The target is transcription elongation factor SPT5.

Target sequence: GSSGSSGMSRGRGRRDNELIGQTVRISQGPYKGYIGVVKDATESTARVELHSTCQTISVDRQRLTTVGSRR

Starting nanobody, numbered sequentially rather than by an antibody scheme: QVQLQESGGGLVQAGGSLRLSCAASGQTSSINAMGWFRQAPGKEREFVALIDSRINLTYYADSVQGRFTISRDNAETTVYLQMNSLKPEDTAVYYCAARDKDGADSEEGYDYWGQGTQVTVSS

Predicted complex (target, then binder):
């Protein structure tokens, strides 16, 4: 650790970090077809900042598909 | 606290038109989206239309697409549902609903509901 203070850990939220920052497409619901970046996430929901509007919406994580080079 | 009041329901012949209104009051600046749902006797409540004016989005259930139009008066916190070409299967209690910034895009994400207004379409 670079700066030590005992009792507080910063920033290894691994579950949330896997989705946060990723580009996603909304695959279901009223916002289907929108693309954006995940700004925050919980176990069930994600806040997505939409590319086209810069507005952030809350959606069910199951409605999201990550956009990227995957097979 | 947000309170929603529907108006405009009634009896109409098939092929006719009605316009529903939903007036919101209270802390309305917290509302991100408003929509309409309906429940026919013996059926589950179903989504009808949504307006999210922050992103200029309107969205409709397939069963009403092309016949219903949702709109909003920005000077007032009133949402309208123009229902044209009404069919007997559109008969239901219509509910106005609203969700704030934390509500997800599902029925469960709507925290504020009106009492409903009856629309009856006779054949």
């Amino acid at each position: 650790g670079s700066s030590g203070s005992s009792g507080m850990s910063r920033g290894r939220g691994r579950r949330d970090n896997e989705l946060i920052g990723q580009t996603v497409r909304i695959s279901q619901g009223p916002y289907k077809g929108y693309i954006g970046v995940v700004k925050d996430a919980t176990e069930s929901t994600a806040r997505v900042e939409l590319h086209s509007t810069c507005q952030t919406i809350s959606v069910d994580r199951q409605r999201l598909t990550t956009v990227g080079s995957r097979r | 606290q947000v309170q929603l009041q529907e108006s405009g329901g009634g009896l109409v012949q098939a092929g006719g038109s009605l316009r529903l209104s939903c007036a919101a009051s209270g802390q309305t600046s917290s509302i991100n989206a408003m929509g309409w749902f309906r429940q026919a006797p013996g059926k589950e409540r179903e989504f009808v239309a949504l307006i999210d004016s922050r992103i200029n989005l309107t969205y409709y259930a397939d069963s009403v697409q092309g016949r219903f139009t949702i709109s909003r008066d920005n000077a007032e916190t009133t949402v309208y549902l123009q229902m044209n070409s009404l069919k007997p299967e559109d008969t239901a209690v219509y509910y106005c609903a609203a969700r704030d910034k934390d509500g997800a895009d599902s029925e469960e994400g709507y925290d504020y509901w009106g009492q409903g207004t009856q629309v009856t379409v006779s054949s």

All structures and binding effects described here are computed, and none has been measured at the bench.

The first trial combines Y59L in the nanobody's CDR2 with D105I in CDR3. The starting design has no reliable pose on SPT5, so neither old residue has a known partner. The variant is predicted to bind worse. It trades an aromatic ring and a negative charge for aliphatic side chains, but it too is poorly placed, leaving no contacts to explain the loss.

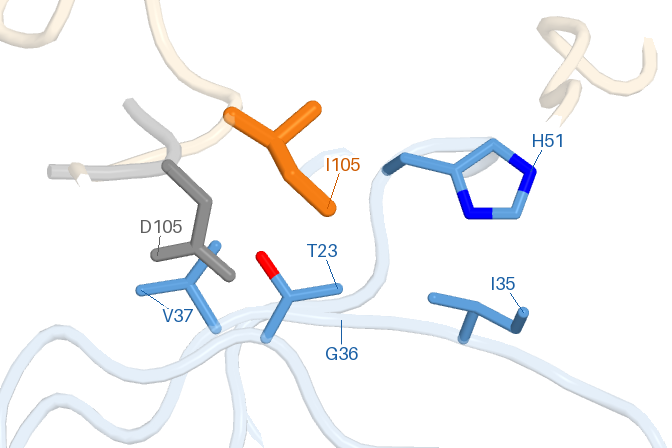
D105I near target T23, I35 and H51, with the old binder laid onto the new pose, the old side chain gray, the new one orange and target residues blue. These views use one predicted model apiece and draw its polar contacts as dashes; the description keeps to bonds found in a majority of the models.

Y59L appears again with L57I, another CDR2 change at a position with no defined contacts. The result is a predicted loss. Isoleucine branches closer to the backbone than leucine does, but the pose stays uncertain and the two mutations cannot be separated here.

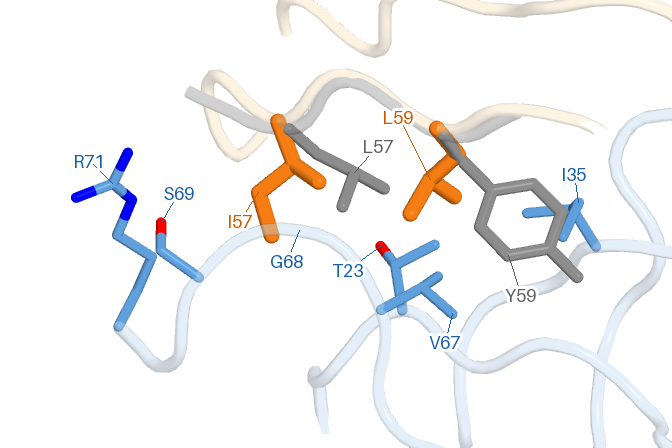
L57I and Y59L near target T23, I35 and R71, with the old binder laid onto the new pose.

The third trial pairs Y59L with I55V, which takes one carbon off a CDR2 side chain whose partners are also unknown. Predicted affinity is lower, again without a dependable pose. All three losses share Y59L, which casts suspicion on leucine there, although it has not been tested alone.

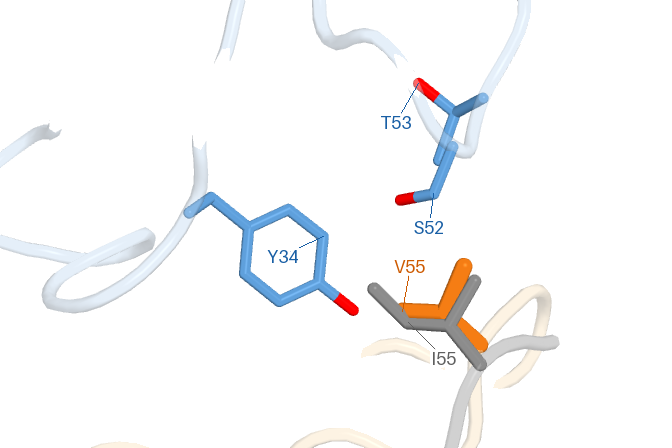
I55V near target Y34, S52 and T53, with the old binder laid onto the new pose.

Y59F removes only the tyrosine's hydroxyl. Predicted binding is about the same, and the starting sequence remains the best design so far. The placement is still unresolved, but the contrast with the leucine variants suggests that the ring matters more than the hydroxyl.

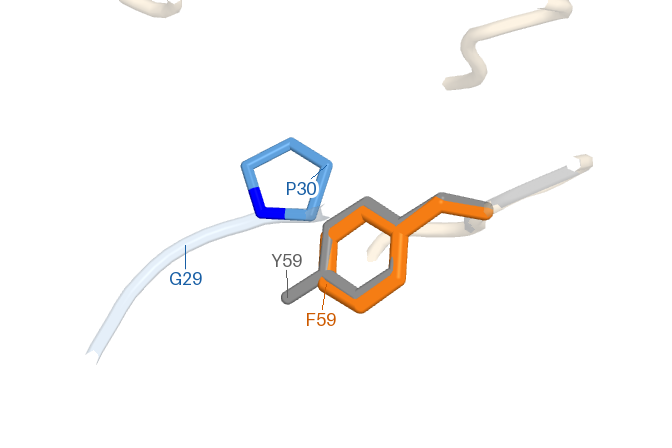
Y59F near target G29 and P30, with the old binder laid onto the new pose.

Next come L50Y and D52S, which add bulk and remove a charge at two CDR2 positions with no assigned contacts. Together they are predicted to bind worse. No convincing complex emerges to show whether one or both are responsible.

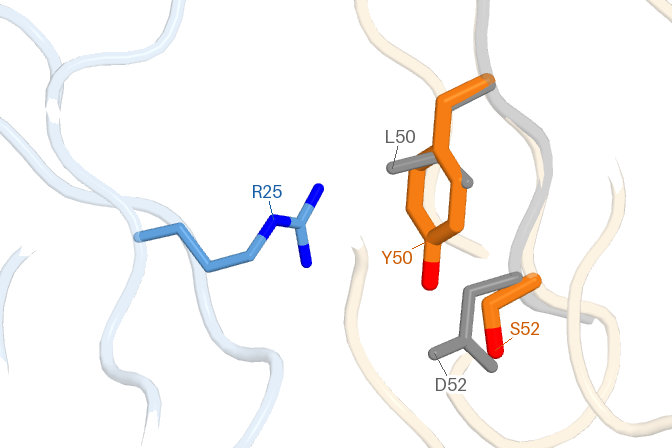
L50Y and D52S near target R25, with the old binder laid onto the new pose.

In CDR3, A104P replaces an alanine of unknown role with a residue that restricts the backbone. The prediction is essentially unchanged, and the mutation is not kept. Any stiffening of the loop is not enough to settle the nanobody on the target.

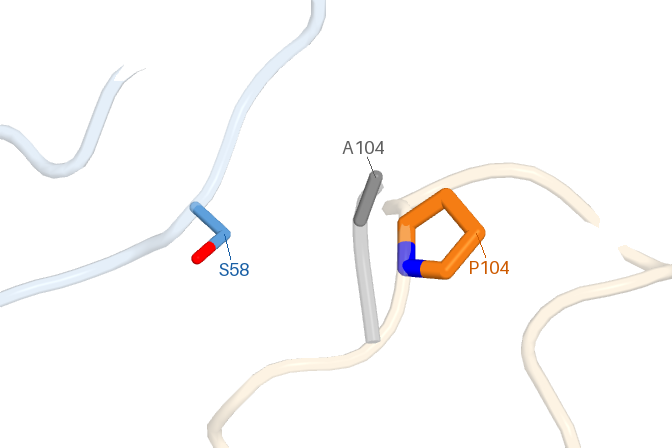
A104P near target S58.

L57I is now tried by itself, still with no known partners for the leucine. Predicted affinity holds level and the pose remains uncertain, so L57 stays. This points to Y59L, or to the combination, as the source of the loss in the second trial.

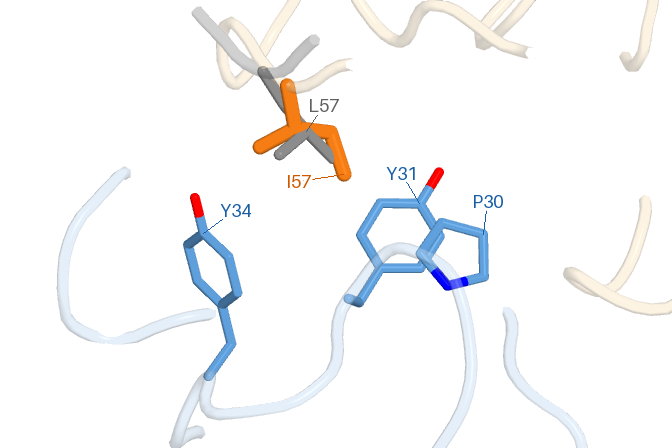
L57I near target P30, Y31 and Y34.

D52L swaps the CDR2 aspartate, whose contacts are undefined, for a hydrophobic residue of similar size. This gives a predicted loss and no trustworthy pose. Both variants lacking D52 have now fallen behind, which suggests that its carboxylate is useful.

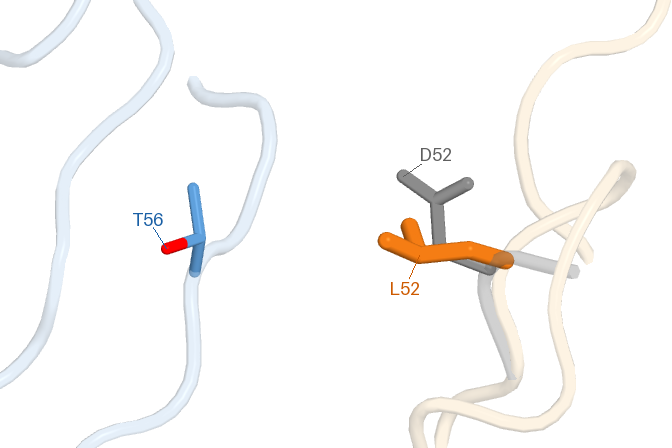
D52L near target T56, with the old binder laid onto the new pose.

L57W puts a large indole in place of the same unplaced CDR2 leucine. The variant is predicted to bind worse. With isoleucine tolerated, the position may prefer a modest aliphatic side chain, though there are no reliable contacts to confirm it.

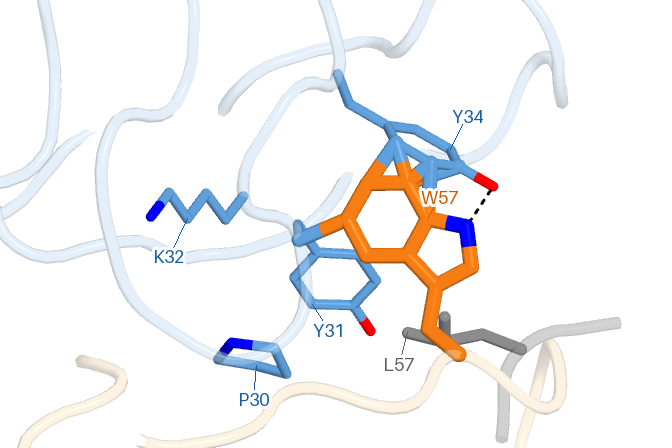
L57W near target P30, Y31, K32 and Y34.

The tenth trial combines L50M in CDR2 with A104G in CDR3, neither old residue having an established partner. The predicted gain is large, and this becomes the best design so far. The nanobody now takes a defined pose, with M50 resting against the target's P30 and Y31 and G104 just grazing its T45, S58, V59 and D60. Flexible methionine plausibly molds to the proline and tyrosine rings, while glycine may let CDR3 lie close to the target's strand. Either or both could account for the gain.

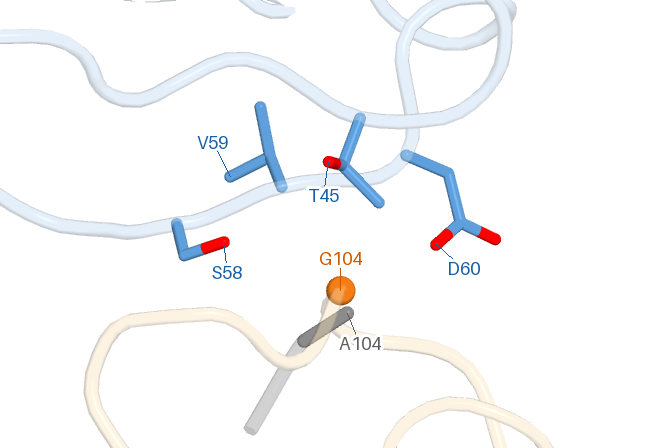
A104G beside target T45, S58, V59 and D60.

On this new background, N32E in CDR1 is tried with Y59F. N32 only brushes the target's T56, while Y59 lies against its G29 and P30. Predicted affinity is far lower, and the defined pose disappears. Y59F was neutral earlier, so the added negative charge is a suspect, but that comparison comes from a different background.

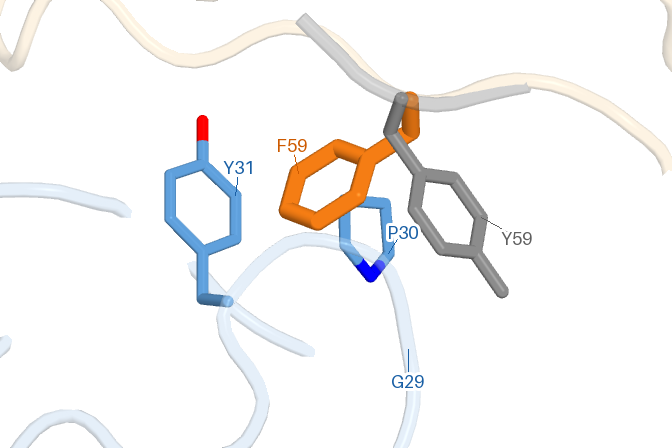
Y59F near target G29, P30 and Y31, with the variant laid onto the earlier design's pose.

N32E is then paired with K101R in CDR3, where the lysine's backbone hydrogen-bonds to the target's S58. This variant is also predicted to bind far worse and cannot be placed reliably. Arginine could in principle keep a backbone bond, so the old contacts offer little explanation, and N32E is the common factor in the two losses.

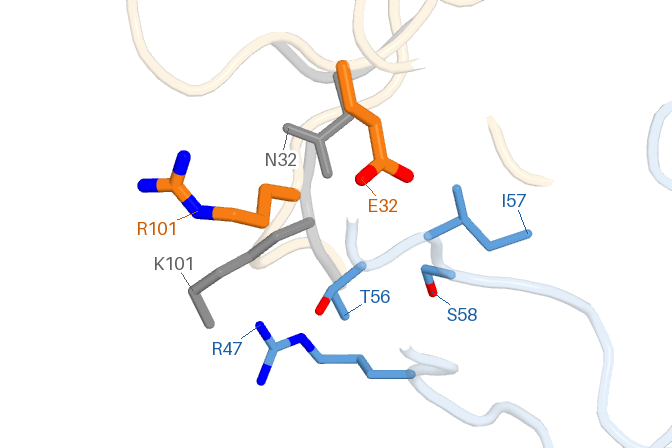
K101R and N32E near target R47, T56, I57 and S58, with the variant laid onto the earlier design's pose.

The next trial takes K101R with D111G, replacing a CDR3 aspartate that has no consistent contact with SPT5. The pair is predicted to bind better, and both mutations are carried forward. R101 keeps the backbone bond to the target's S58, adds one to its R47 and lies against that arginine, while the binder's G103 loses its backbone bond to S58. Arginines can stack despite their like charges, which may help here. G111 has no steady contact either, so any contribution from it is probably indirect.

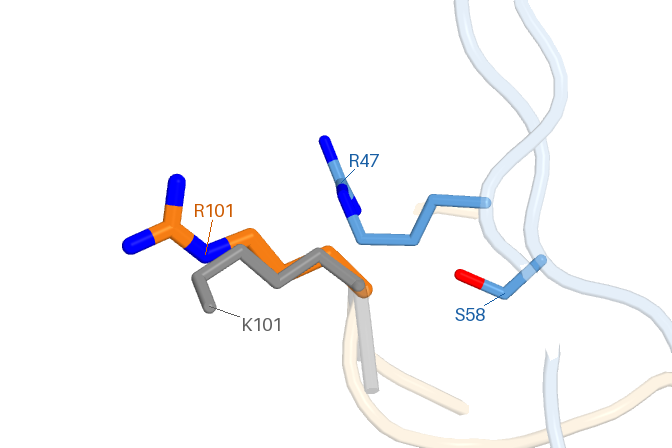
K101R beside target R47 and S58.

G103H and D105V both alter CDR3. G103 makes only glancing contact with the target's S58, but D105 sits against its P30, Y31, V59 and R63, forms a salt bridge with R63 and hydrogen-bonds to the backbone of D60, despite the nearby like charge. The predicted loss is large, and no stable pose remains. Valine cannot make those polar side-chain interactions, and histidine may crowd or reshape the loop, so either could be the cause.

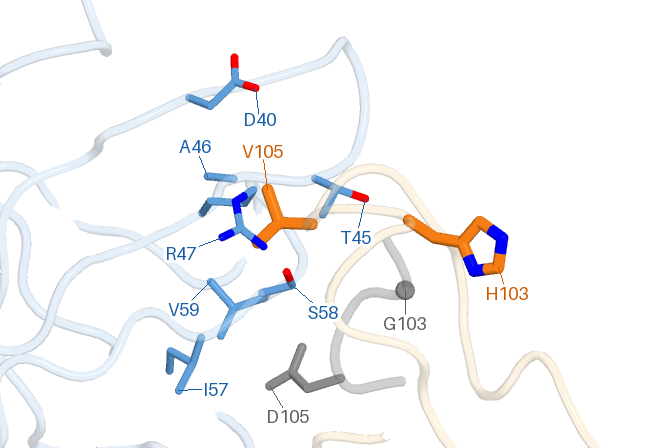
D105V and G103H near target T45, R47, S58 and V59, with the variant laid onto the earlier design's pose.

Y59F is tested alone on the best design so far, where the tyrosine covers the target's G29 and P30. Predicted binding is about the same, and Y59 is retained. F59 still meets P30 but no longer G29, and the binder's R101 stops resting on the target's R47. Ring against proline appears to be the useful part of this contact.

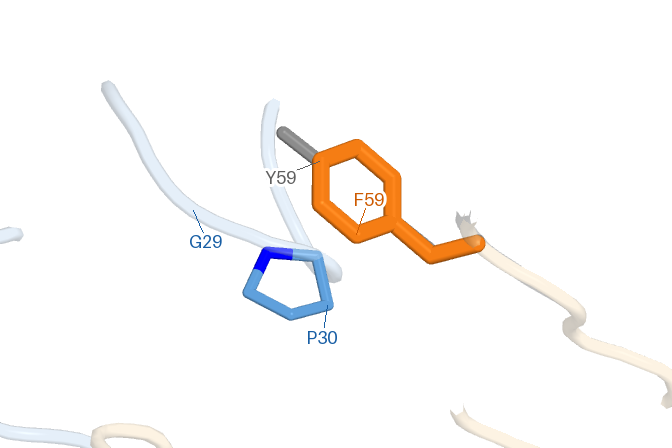
Y59F beside target G29 and P30.

I55T is combined with R101L. I55 nestles among the target's Y31, Y34, L50, T53 and Q55, and R101 lies along its R47 with backbone bonds to R47 and S58. The variant is predicted to bind far worse. T55 reaches only T53 and Q55, while L101 keeps both backbone bonds and moves against I57 and S58.

Elsewhere, the binder's M50 and L57 come off the target's Y31, and its R54 loses a hydrogen bond to the T56 backbone. New contacts from binder L57 to target Y34, D102 to R47 and G103 to S58 evidently do not compensate. A small polar threonine probably leaves the hydrophobic patch underfilled, though R101L may share the blame.

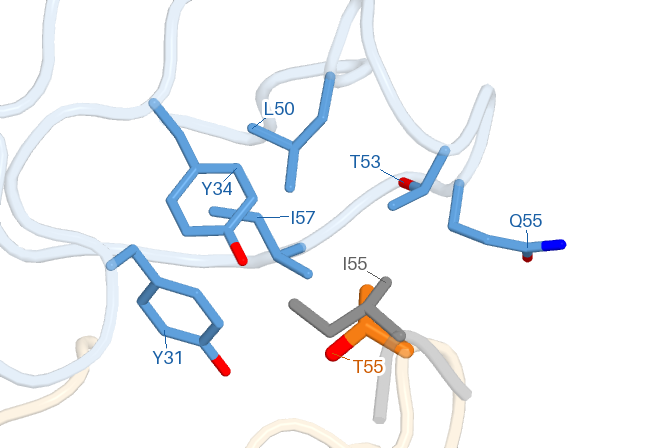
I55T among target Y31, Y34, L50, T53, Q55 and I57.

N32E is now made by itself, in a design where N32 has no persistent contact with the target. Predicted affinity is higher, and this becomes the best design so far. E32 forms a salt bridge with the target's R47, and may also ease the repulsion between that residue and the binder's R54 and R101.

This design differs from the earlier N32E and K101R variant only by D111G, so the glutamate's value depends on its background. Removing the aspartate might offset the added charge or change how CDR3 sits, but the contacts do not show which.

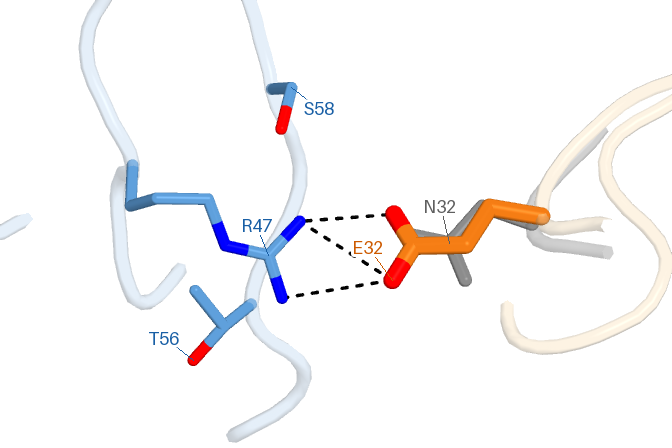
N32E beside target R47, T56 and S58.

I55W and D105E enlarge two well-connected residues: I55 on the patch around the target's Y31, Y34 and L50, and D105 between its P30 and Y31 loop and V59, D60 and R63. The outcome is a large predicted loss. W55 keeps the isoleucine's partners and adds I57. E105 keeps the R63 salt bridge and the side-chain bond to the D60 backbone, but its own backbone no longer bonds to D60, and the binder's L57 leaves the target's P30. With so much preserved, the contacts hardly explain the size of the loss, though extra bulk at either site may strain a close fit.

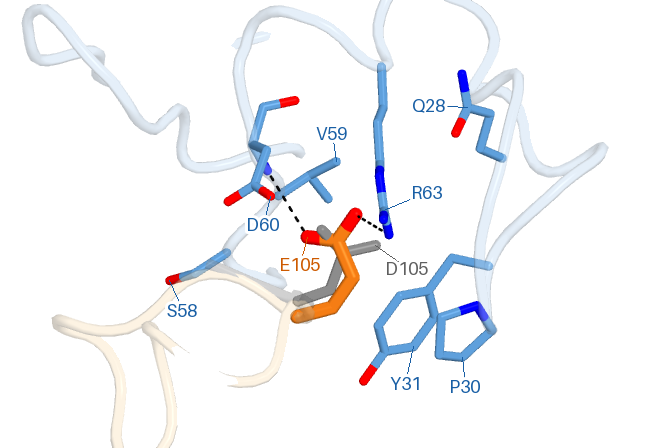
D105E beside target P30, Y31, V59, D60 and R63.

G103D puts a charged side chain on the CDR3 glycine that lightly touches the target's S58. The variant is predicted to bind far worse and loses its defined pose. Histidine here also accompanied a large loss, so the loop may need a backbone shape that glycine adopts most easily.

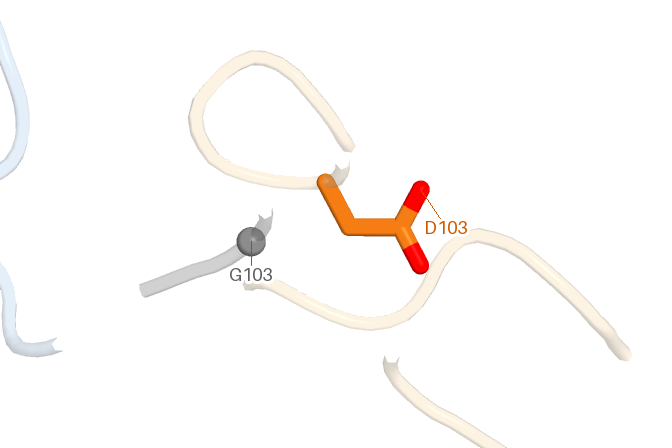
G103D, with the variant laid onto the earlier design's pose and no target residue close enough to be drawn.

The best design overall carries N32E, L50M, K101R, A104G and D111G. It is predicted to bind far better than the starting nanobody, with a confidently modelled interface.

Final sequence: QVQLQESGGGLVQAGGSLRLSCAASGQTSSIEAMGWFRQAPGKEREFVAMIDSRINLTYYADSVQGRFTISRDNAETTVYLQMNSLKPEDTAVYYCAARDRDGGDSEEGYGYWGQGTQVTVSS

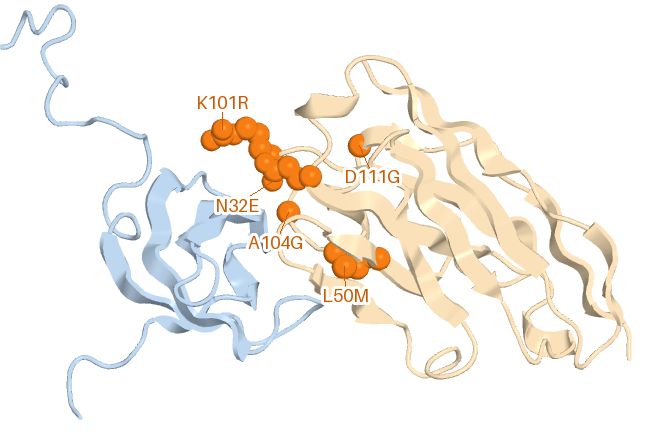
The final complex, with the target pale blue, the binder pale orange and side chains that differ from the start shown as orange spheres.

The predictions favor a binder that surrounds SPT5's P30 and Y31 with well-fitted hydrophobic side chains: methionine at 50, leucine at 57 and an aromatic ring at 59, with isoleucine at 55 extending toward the target's Y34 and L50. The binder's D52 and R99 add hydrogen bonds to Y31.

Along the target's strand from T56 to D60, the favored design makes hydrogen bonds through R54, R99, the R101 backbone, D105 and S106. It meets the target's two arginines with acids, D105 for R63 and E32 for R47, although E32 helps only in the design that also has R101 and G111. Glycines at 103 and 104 appear to suit CDR3.

The predictions argue against tryptophan at 57, leucine at 52 and aspartate at 103. Less certainly, because these changes came in pairs, they also disfavor leucine at 59, shrinking or enlarging I55, and replacing D105, even with glutamate.